The binder covers a largely helical surface of the antitoxin VbhA domain-containing protein from Actinomycetes, where aliphatic side chains and tyrosines lie among charged residues, and extends onto a proline-rich stretch near the end of the chain.

Target sequence: MDTFDIEQRWPDLFEGLEPSQREIVLDTLALGWHEGNEPTRRVVKNLTDYMRGEISADEYLARAIPLPANA

Starting binder sequence: MYKLVKREVNKIHKKYEKLPKSEKTLLKIALDVIALHERLSKEIIKTYSSPKEQERKIVQLPYFIAIGVEKILN

Predicted starting complex, target first:
């Protein structure tokens, strides 16, 4: 398997992250990847939006639930 | 932390698995998920004394909850 390359794959999603925020995002995605969870663009967008403070943790969690209003 | 989160999310799944996945049931699941996040955030603060480690774990927690929820609901 190739190296973990999320920032290279979607560099636009990492714009506006502080260096420490970027480190936490990449570490978090790597931990999930090792557990068999390969992230999609949507997952990375939601996580980086949360990390920048654009959405709350409650909103981030609600987006994981397939509600008609969230579609 | 991943194993604990999976176990707690599975408890929520079992609570509602026999109910139709109506909008009402999904909203109840969302509320239970938000409450789980709050409970586990408090456990992180109690478990770790380092502010830096607490911050990292608290930030990572919503991601692990979300991927667990998506696996059981999607």
């Amino acid at each position: 398997m190739d190296t973990f390359d999320i920032e290279q794959r979607w560099p636009d999603l990492f714009e506006g992250l502080e260096p420490s925020q970027r480190e936490i995002v990449l570490d978090t995605l790597a931990l999930g990847w090792h557990e068999g969870n390969e992230p999609t663009r949507r997952v990375v967008k939601n996580l980086t939006d949360y990390m920048r403070g654009e959405i709350s943790a409650d909103e981030y969690l609600a987006r994981a639930i397939p509600l008609p209003a969230n579609a | 932390m991943y194993k604990l989160v999976k176990r707690e999310v599975n408890k929520i799944h079992k609570k509602y698995e026999k109910l139709p996945k109506s909008e009402k049931t999904l909203l109840k699941i969302a509320l239970d998920v938000i409450a789980l996040h709050e409970r586990l955030s408090k456990e992180i603060i109690k478990t770790y004394s380092s502010p830096k480690e607490q911050e990292r774990k608290i930030v990572q927690l919503p991601y692990f909850i979300a991927i667990g929820v998506e696996k059981i609901l999607n």

Helix 3 of the binder supplies most of the interface, running from target Ile24 past Tyr50 and Tyr60 to Arg42. Helix 2 lies against target Leu61 and the stretch from Ile65 to Pro68. All structures and effects on binding described here are computed, and none is measured. Each design is built on and compared with the template, the best design so far.

The first design carries I34F and I58H, and predicted affinity rises. On helix 2, Ile34 meets only target Asp58, whereas the larger Phe34 also covers Leu61 and Ala62. On helix 3, His58 turns a marginal contact with target Tyr50 into a backbone hydrogen bond. Either replacement could be responsible, and both enter the template.

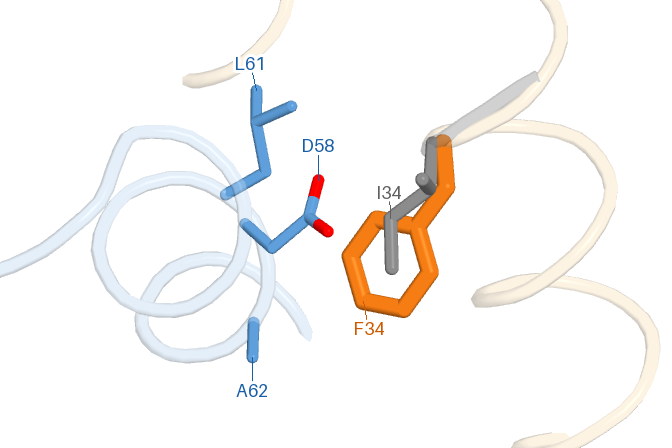
I34F beside target Asp58, Leu61 and Ala62, with the old side chain gray, the new one orange and target residues blue. Dashes in these pictures mark polar contacts in a single prediction; the discussion ignores those that don't recur across predictions.

With V59M and K71H, both on helix 3, predicted affinity falls sharply. Val59 rests against target Ile24, Thr28 and Met51, but the longer methionine misses Thr28. His71 gives up the lysine's hydrogen bond to target Asn37. The two effects cannot be separated, and the template stands.

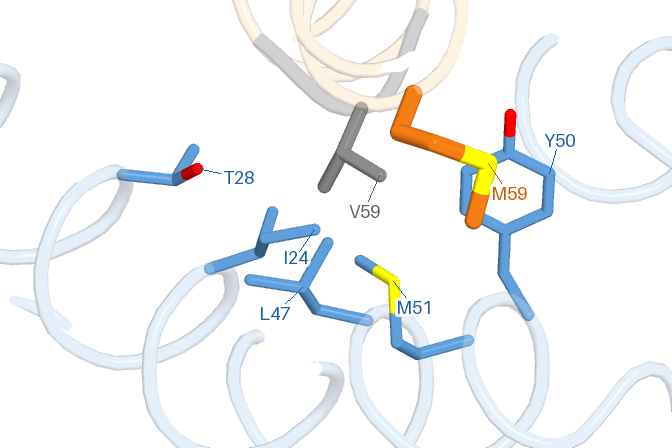
V59M among target Ile24, Thr28, Leu47, Tyr50 and Met51.

K52L with V59L comes out behind in the prediction. Binder position 52 has no lasting contact either way. Leu59 keeps target Ile24 and Met51, but its neighbor His58 loses the bond to target Tyr50. Compact valine may fit this site better than longer hydrophobic side chains.

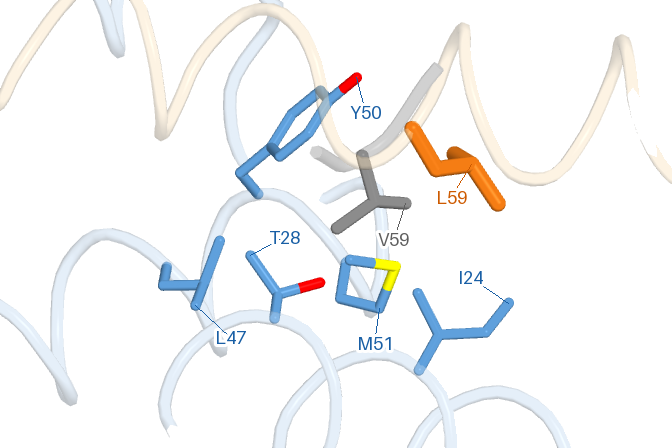
V59L among target Ile24, Thr28, Leu47, Tyr50 and Met51.

The combination F34W, H37N and K71E has lower predicted affinity. Trp34 trades target Asp58 for Ile65, binder Asn37 preserves the histidine's contact with target Leu61, and Glu71 lacks the hydrogen bond to target Asn37. No single cause is evident.

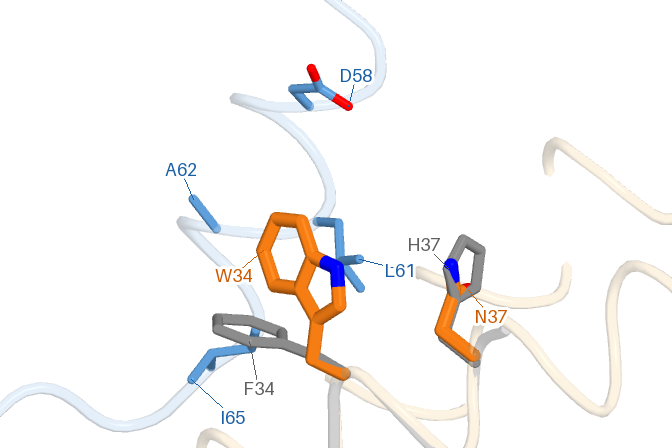
F34W and H37N near target Asp58, Leu61, Ala62 and Ile65, with the old binder overlaid on the new pose.

After V33I, F34K and P51E, predicted affinity falls. Ile33 leaves target Leu61, and Lys34 retains none of the phenylalanine's packing. Binder position 51 stays clear of the target, so lost hydrophobic cover from helix 2 is the likelier cause.

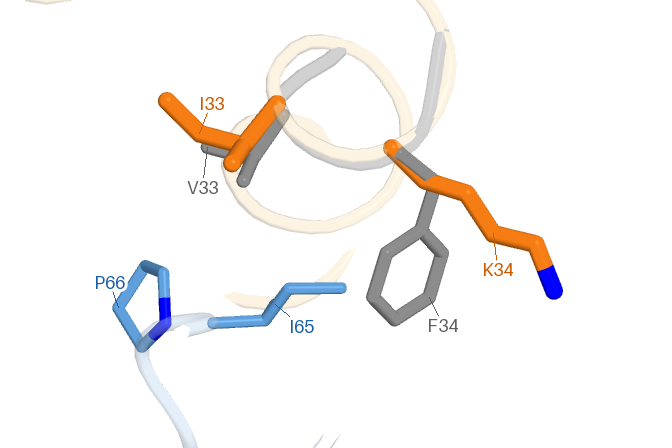
F34K and V33I with target Ile65 and Pro66, the old binder overlaid on the new pose.

E55S, I65A and L73R come out far behind in the prediction. The shortened Ser55 and Ala65 only graze target Ile24 and Leu61, respectively. At the end of helix 3, Leu73 lies on target Ile65 and Pro66; arginine keeps only the proline and brings positive charge near target Arg42. Lost packing and repulsion may both contribute.

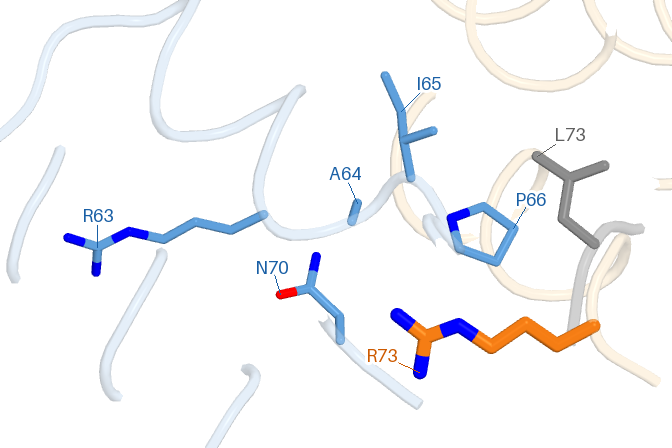
L73R beside target Arg63, Ala64, Ile65 and Pro66.

For F64M, V69I and E70Q, predicted affinity is lower. Met64 largely relinquishes the phenylalanine's contact with target Leu31, Ile69 slips off target Ala64, and neutral Gln70 cannot form the glutamate's salt bridge to target Arg42. Each loss along helix 3 is a plausible contributor.

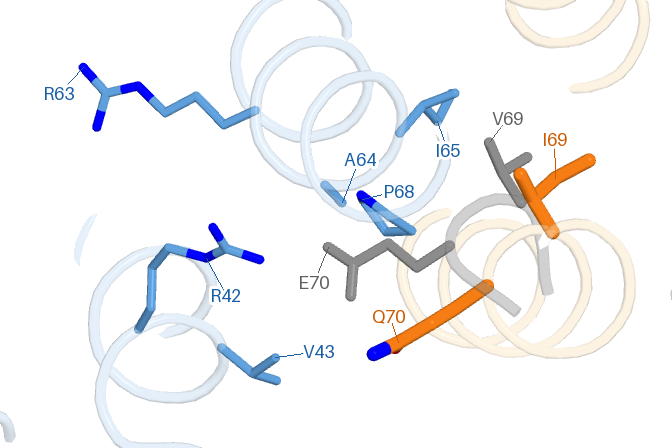
E70Q and V69I near target Arg42, Ala64 and Ile65.

A66I and E70D together come out behind in the prediction. Ala66 touches only target Tyr60, and isoleucine adds Leu61 and Ala64. Asp70 keeps the negative charge but, one methylene shorter, loses target Arg42 and Ala64. The broken salt bridge may outweigh the added packing.

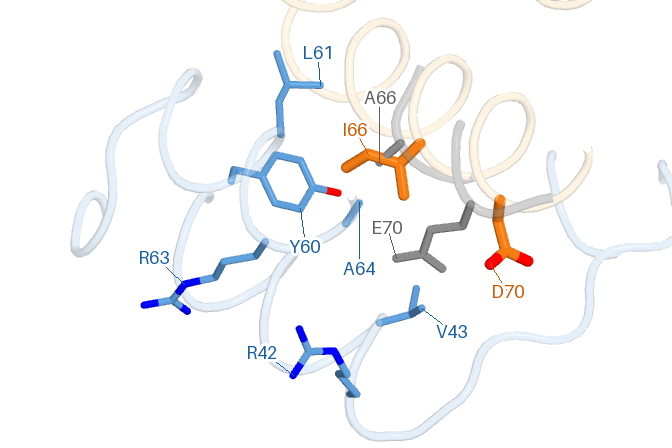
A66I and E70D near target Arg42, Tyr60, Leu61 and Ala64.

When Y2R, F34K and H58I are combined, predicted affinity falls. Arg2 on helix 1 replaces packing against target Glu35 with a salt bridge, and Lys34 forms another with target Asp58. These pairs apparently fail to offset losses that include the phenylalanine's cover of target Leu61 and Ala62 and the histidine's bond to target Tyr50.

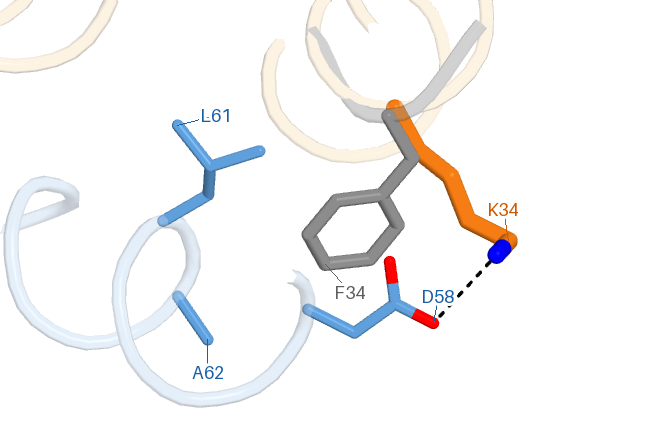
F34K beside target Asp58, Leu61 and Ala62.

With F34I, A66Y and K71E, predicted affinity rises sharply. Where alanine reaches only target Tyr60, Tyr66 also lies against Val43, Asn46, Arg63 and Ala64, and hydrogen bonds to Arg42 and Asn46. A ring tipped with a hydroxyl suits such a partly polar pocket. Ile34 retreats to target Asp58 and Glu71 loses target Asn37, so the tyrosine is the probable source of the gain, although it is not tested alone. All three replacements pass into the template.

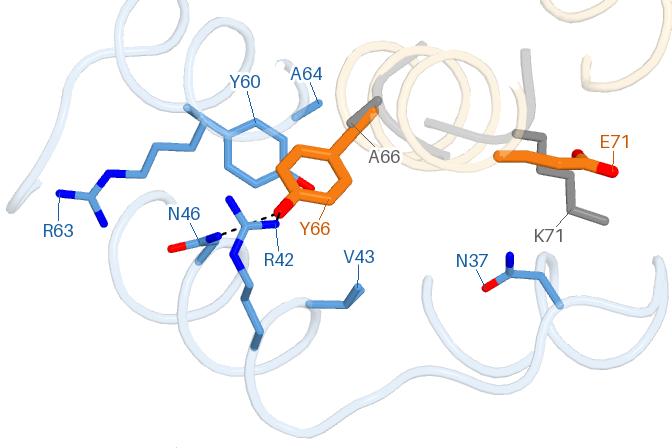
A66Y and K71E with target Asn37, Arg42, Val43, Asn46, Tyr60, Arg63 and Ala64.

E55K and P62A leave predicted affinity about level. Lys55 loosens the contact with target Ile24, while Ala62 sits against target Tyr50 and Tyr60 as proline does. The proline ring seems dispensable, but the template is unchanged.

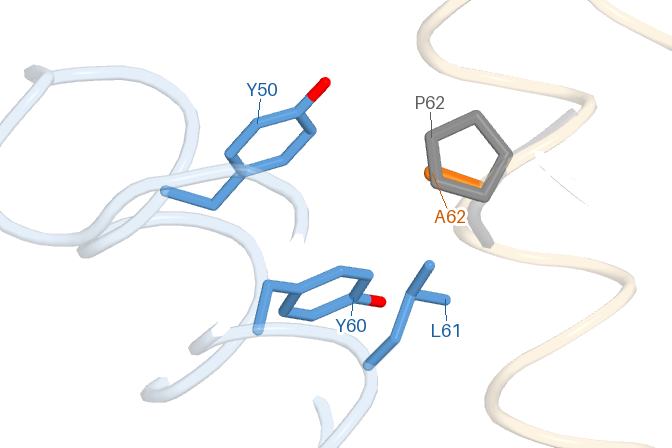
P62A beside target Tyr50, Tyr60 and Leu61.

The design bearing Y63I and L73V comes out far behind in the prediction. In the template, Tyr63 nestles among target Thr28, Leu29, Val43 and Leu47, and Leu73 covers target Ile65 and Pro66. The altered binder cannot be placed reliably, so its contacts are unknown. Smaller, β-branched side chains may underfill one or both sites.

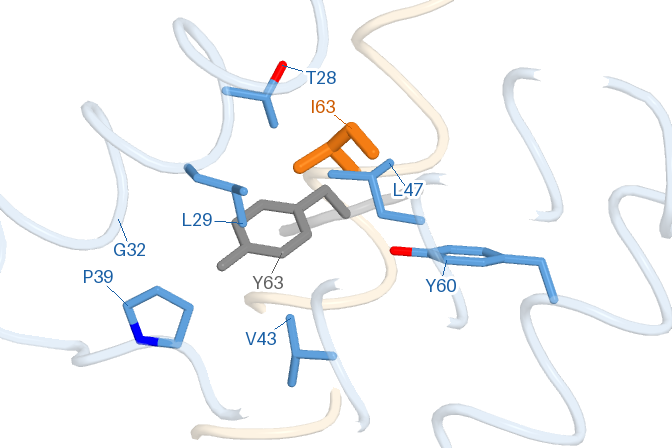
Y63I with target Thr28, Leu29, Val43 and Leu47.

For H58I, P62A and N74T, predicted affinity is higher. Ile58 forfeits the bond to target Tyr50, Ala62 keeps both target tyrosines, and terminal Thr74 drops a faint contact with target Ala64. Elsewhere, Ile34 gains target Leu61 and Val59 exchanges target Thr28 for Tyr50. The contacts offer no clear explanation, though removing a proline may steady helix 3. This design becomes the template.

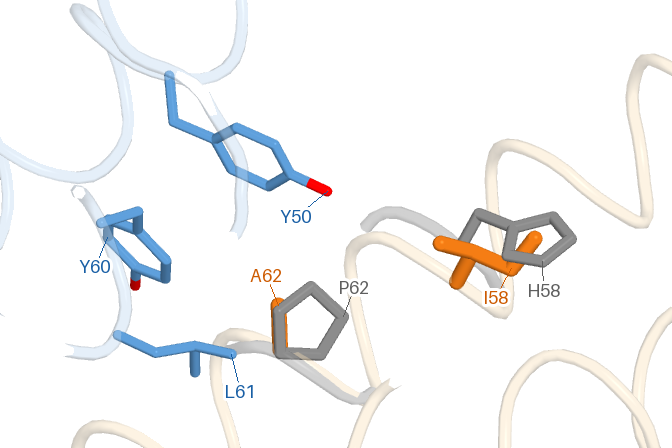
P62A and H58I beside target Tyr50, Tyr60 and Leu61.

After Y2R, L26V and Y66D, predicted affinity falls steeply. Asp66 hydrogen bonds to target Tyr60 but loses Arg42, Val43, Asn46 and Arg63, suggesting that a short acid cannot stand in for the ring even near arginines. Val26 moves from target Ile65, Pro66 and Leu67 to Pro68, and Arg2 pairs with target Glu35 while losing a hydrogen bond to target Asn37.

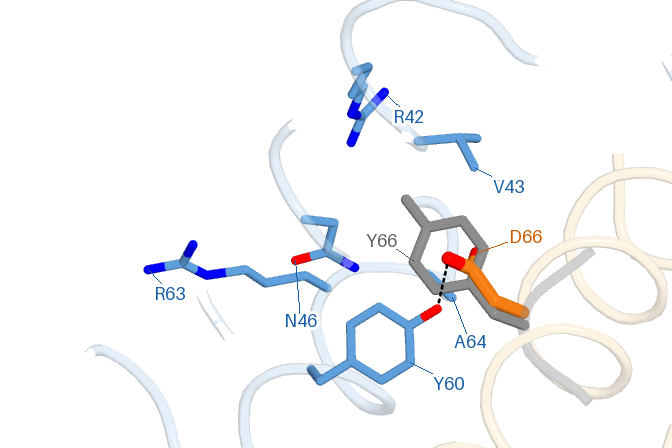
Y66D among target Arg42, Val43, Asn46, Tyr60, Arg63 and Ala64.

A30F, V33I and Y66K give lower predicted affinity. Phe30 adds packing against target Leu61, Ala62 and Ile65, and Ile33 retains target Leu61. Lys66 still lines much of the pocket, but lacks the tyrosine's hydrogen bonds and puts positive charge beside target Arg42, which probably outweighs the gains on helix 2.

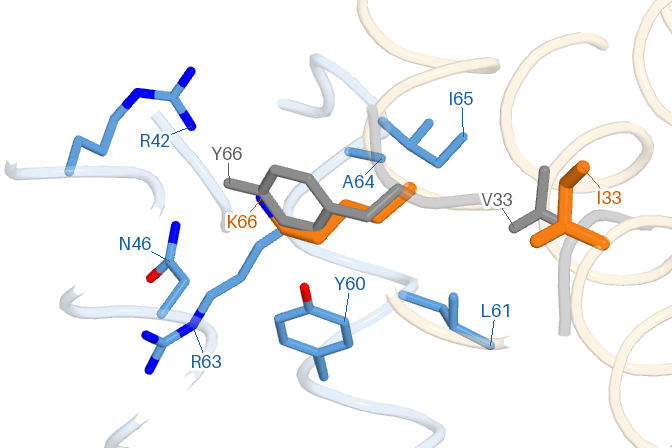
Y66K and V33I near target Arg42, Asn46, Tyr60 and Leu61.

V33I, E55K and A62L come out behind in the prediction. Ile33 again keeps target Leu61, and Lys55 only brushes target Ile24 and Tyr50. Leu62 reaches beyond alanine to target Ala57 and Leu61, yet binder Ile34, Arg56 and Val59 all lose packing. Its bulk may displace these residues from the target.

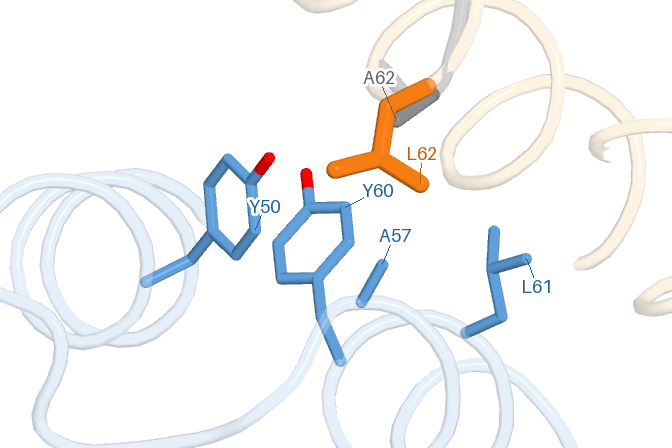
A62L beside target Tyr50, Ala57, Tyr60 and Leu61.

With L27P, K52E and A62L, predicted affinity is much lower. Leu62 makes the same added contacts as before, and position 52 loses only a slight touch on target Ser20. Pro27 abandons target Leu67 and, lacking a backbone amide hydrogen, may distort helix 2, which could explain the larger drop.

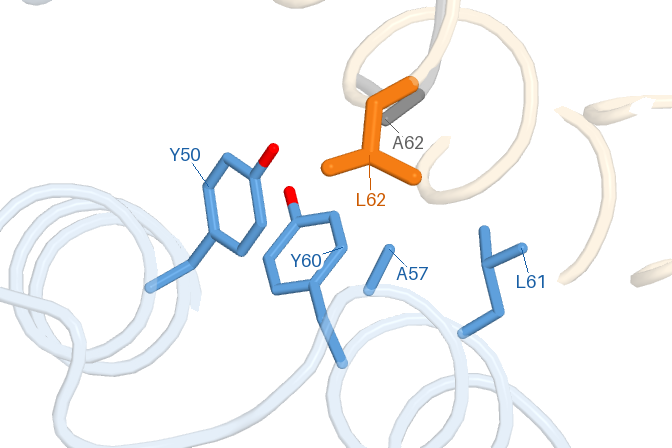
A62L among target Tyr50, Ala57, Tyr60 and Leu61.

On introducing L26I, L27V and V59A, predicted affinity falls. Ile26 shifts from target Ile65 and Pro66 toward Pro68, Val27 no longer reaches target Leu67, and Ala59 only skims target Ile24, Tyr50 and Met51. All remain hydrophobic, so length and shape appear to matter.

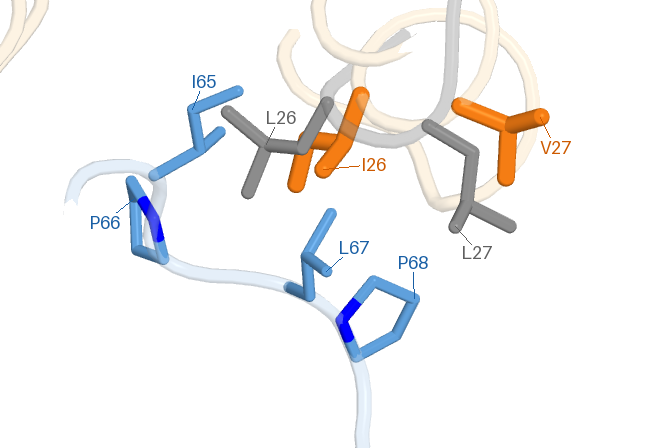
L26I and L27V along target Ile65, Pro66, Leu67 and Pro68.

The best design overall is the template produced by H58I, P62A and N74T. Positions 34 and 58 have returned to isoleucine, so it differs from the start by P62A, A66Y, K71E and N74T. Its predicted affinity is much higher than that of the start, and its interface is modelled with confidence.

Final binder sequence: MYKLVKREVNKIHKKYEKLPKSEKTLLKIALDVIALHERLSKEIIKTYSSPKEQERKIVQLAYFIYIGVEEILT

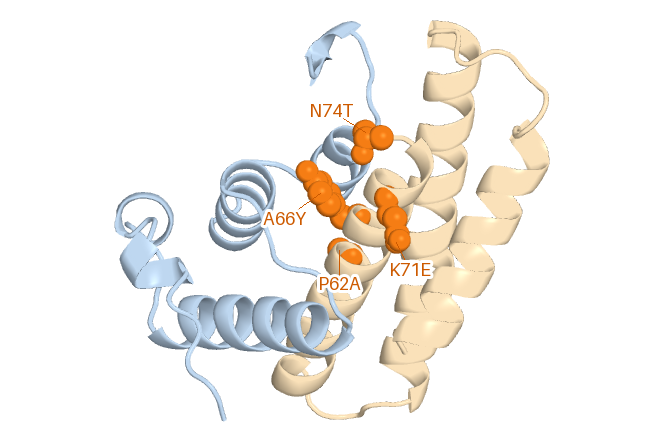
The final complex, with the target pale blue, the binder pale orange and side chains that differ from the start as orange spheres.

The predictions favor a binder whose helix 3 presents two tyrosines: Tyr63 against target Leu29, Val43 and Leu47, and Tyr66 lying on target Tyr60 while hydrogen bonding to Arg42 and Asn46. Around these they favor compact valine at 59, a small residue at 62, a glutamate at 70 long enough to reach target Arg42, and hydrophobic Phe64, Ile65, Val69 and Leu73. On helix 2 they favor leucines at 26 and 27 against the target's proline-rich stretch, with Val33 and isoleucine or phenylalanine at 34 over target Leu61. Hydrogen bonds from binder positions 58 and 71 appear expendable.

Because the replacements come in groups, these preferences remain inferences. With that limit, the predictions disfavor positive charge near target Arg42, lysine at binder position 34, proline at 27, leucine at 62, resizing Val59, and shrinking either of the helix 3 tyrosines.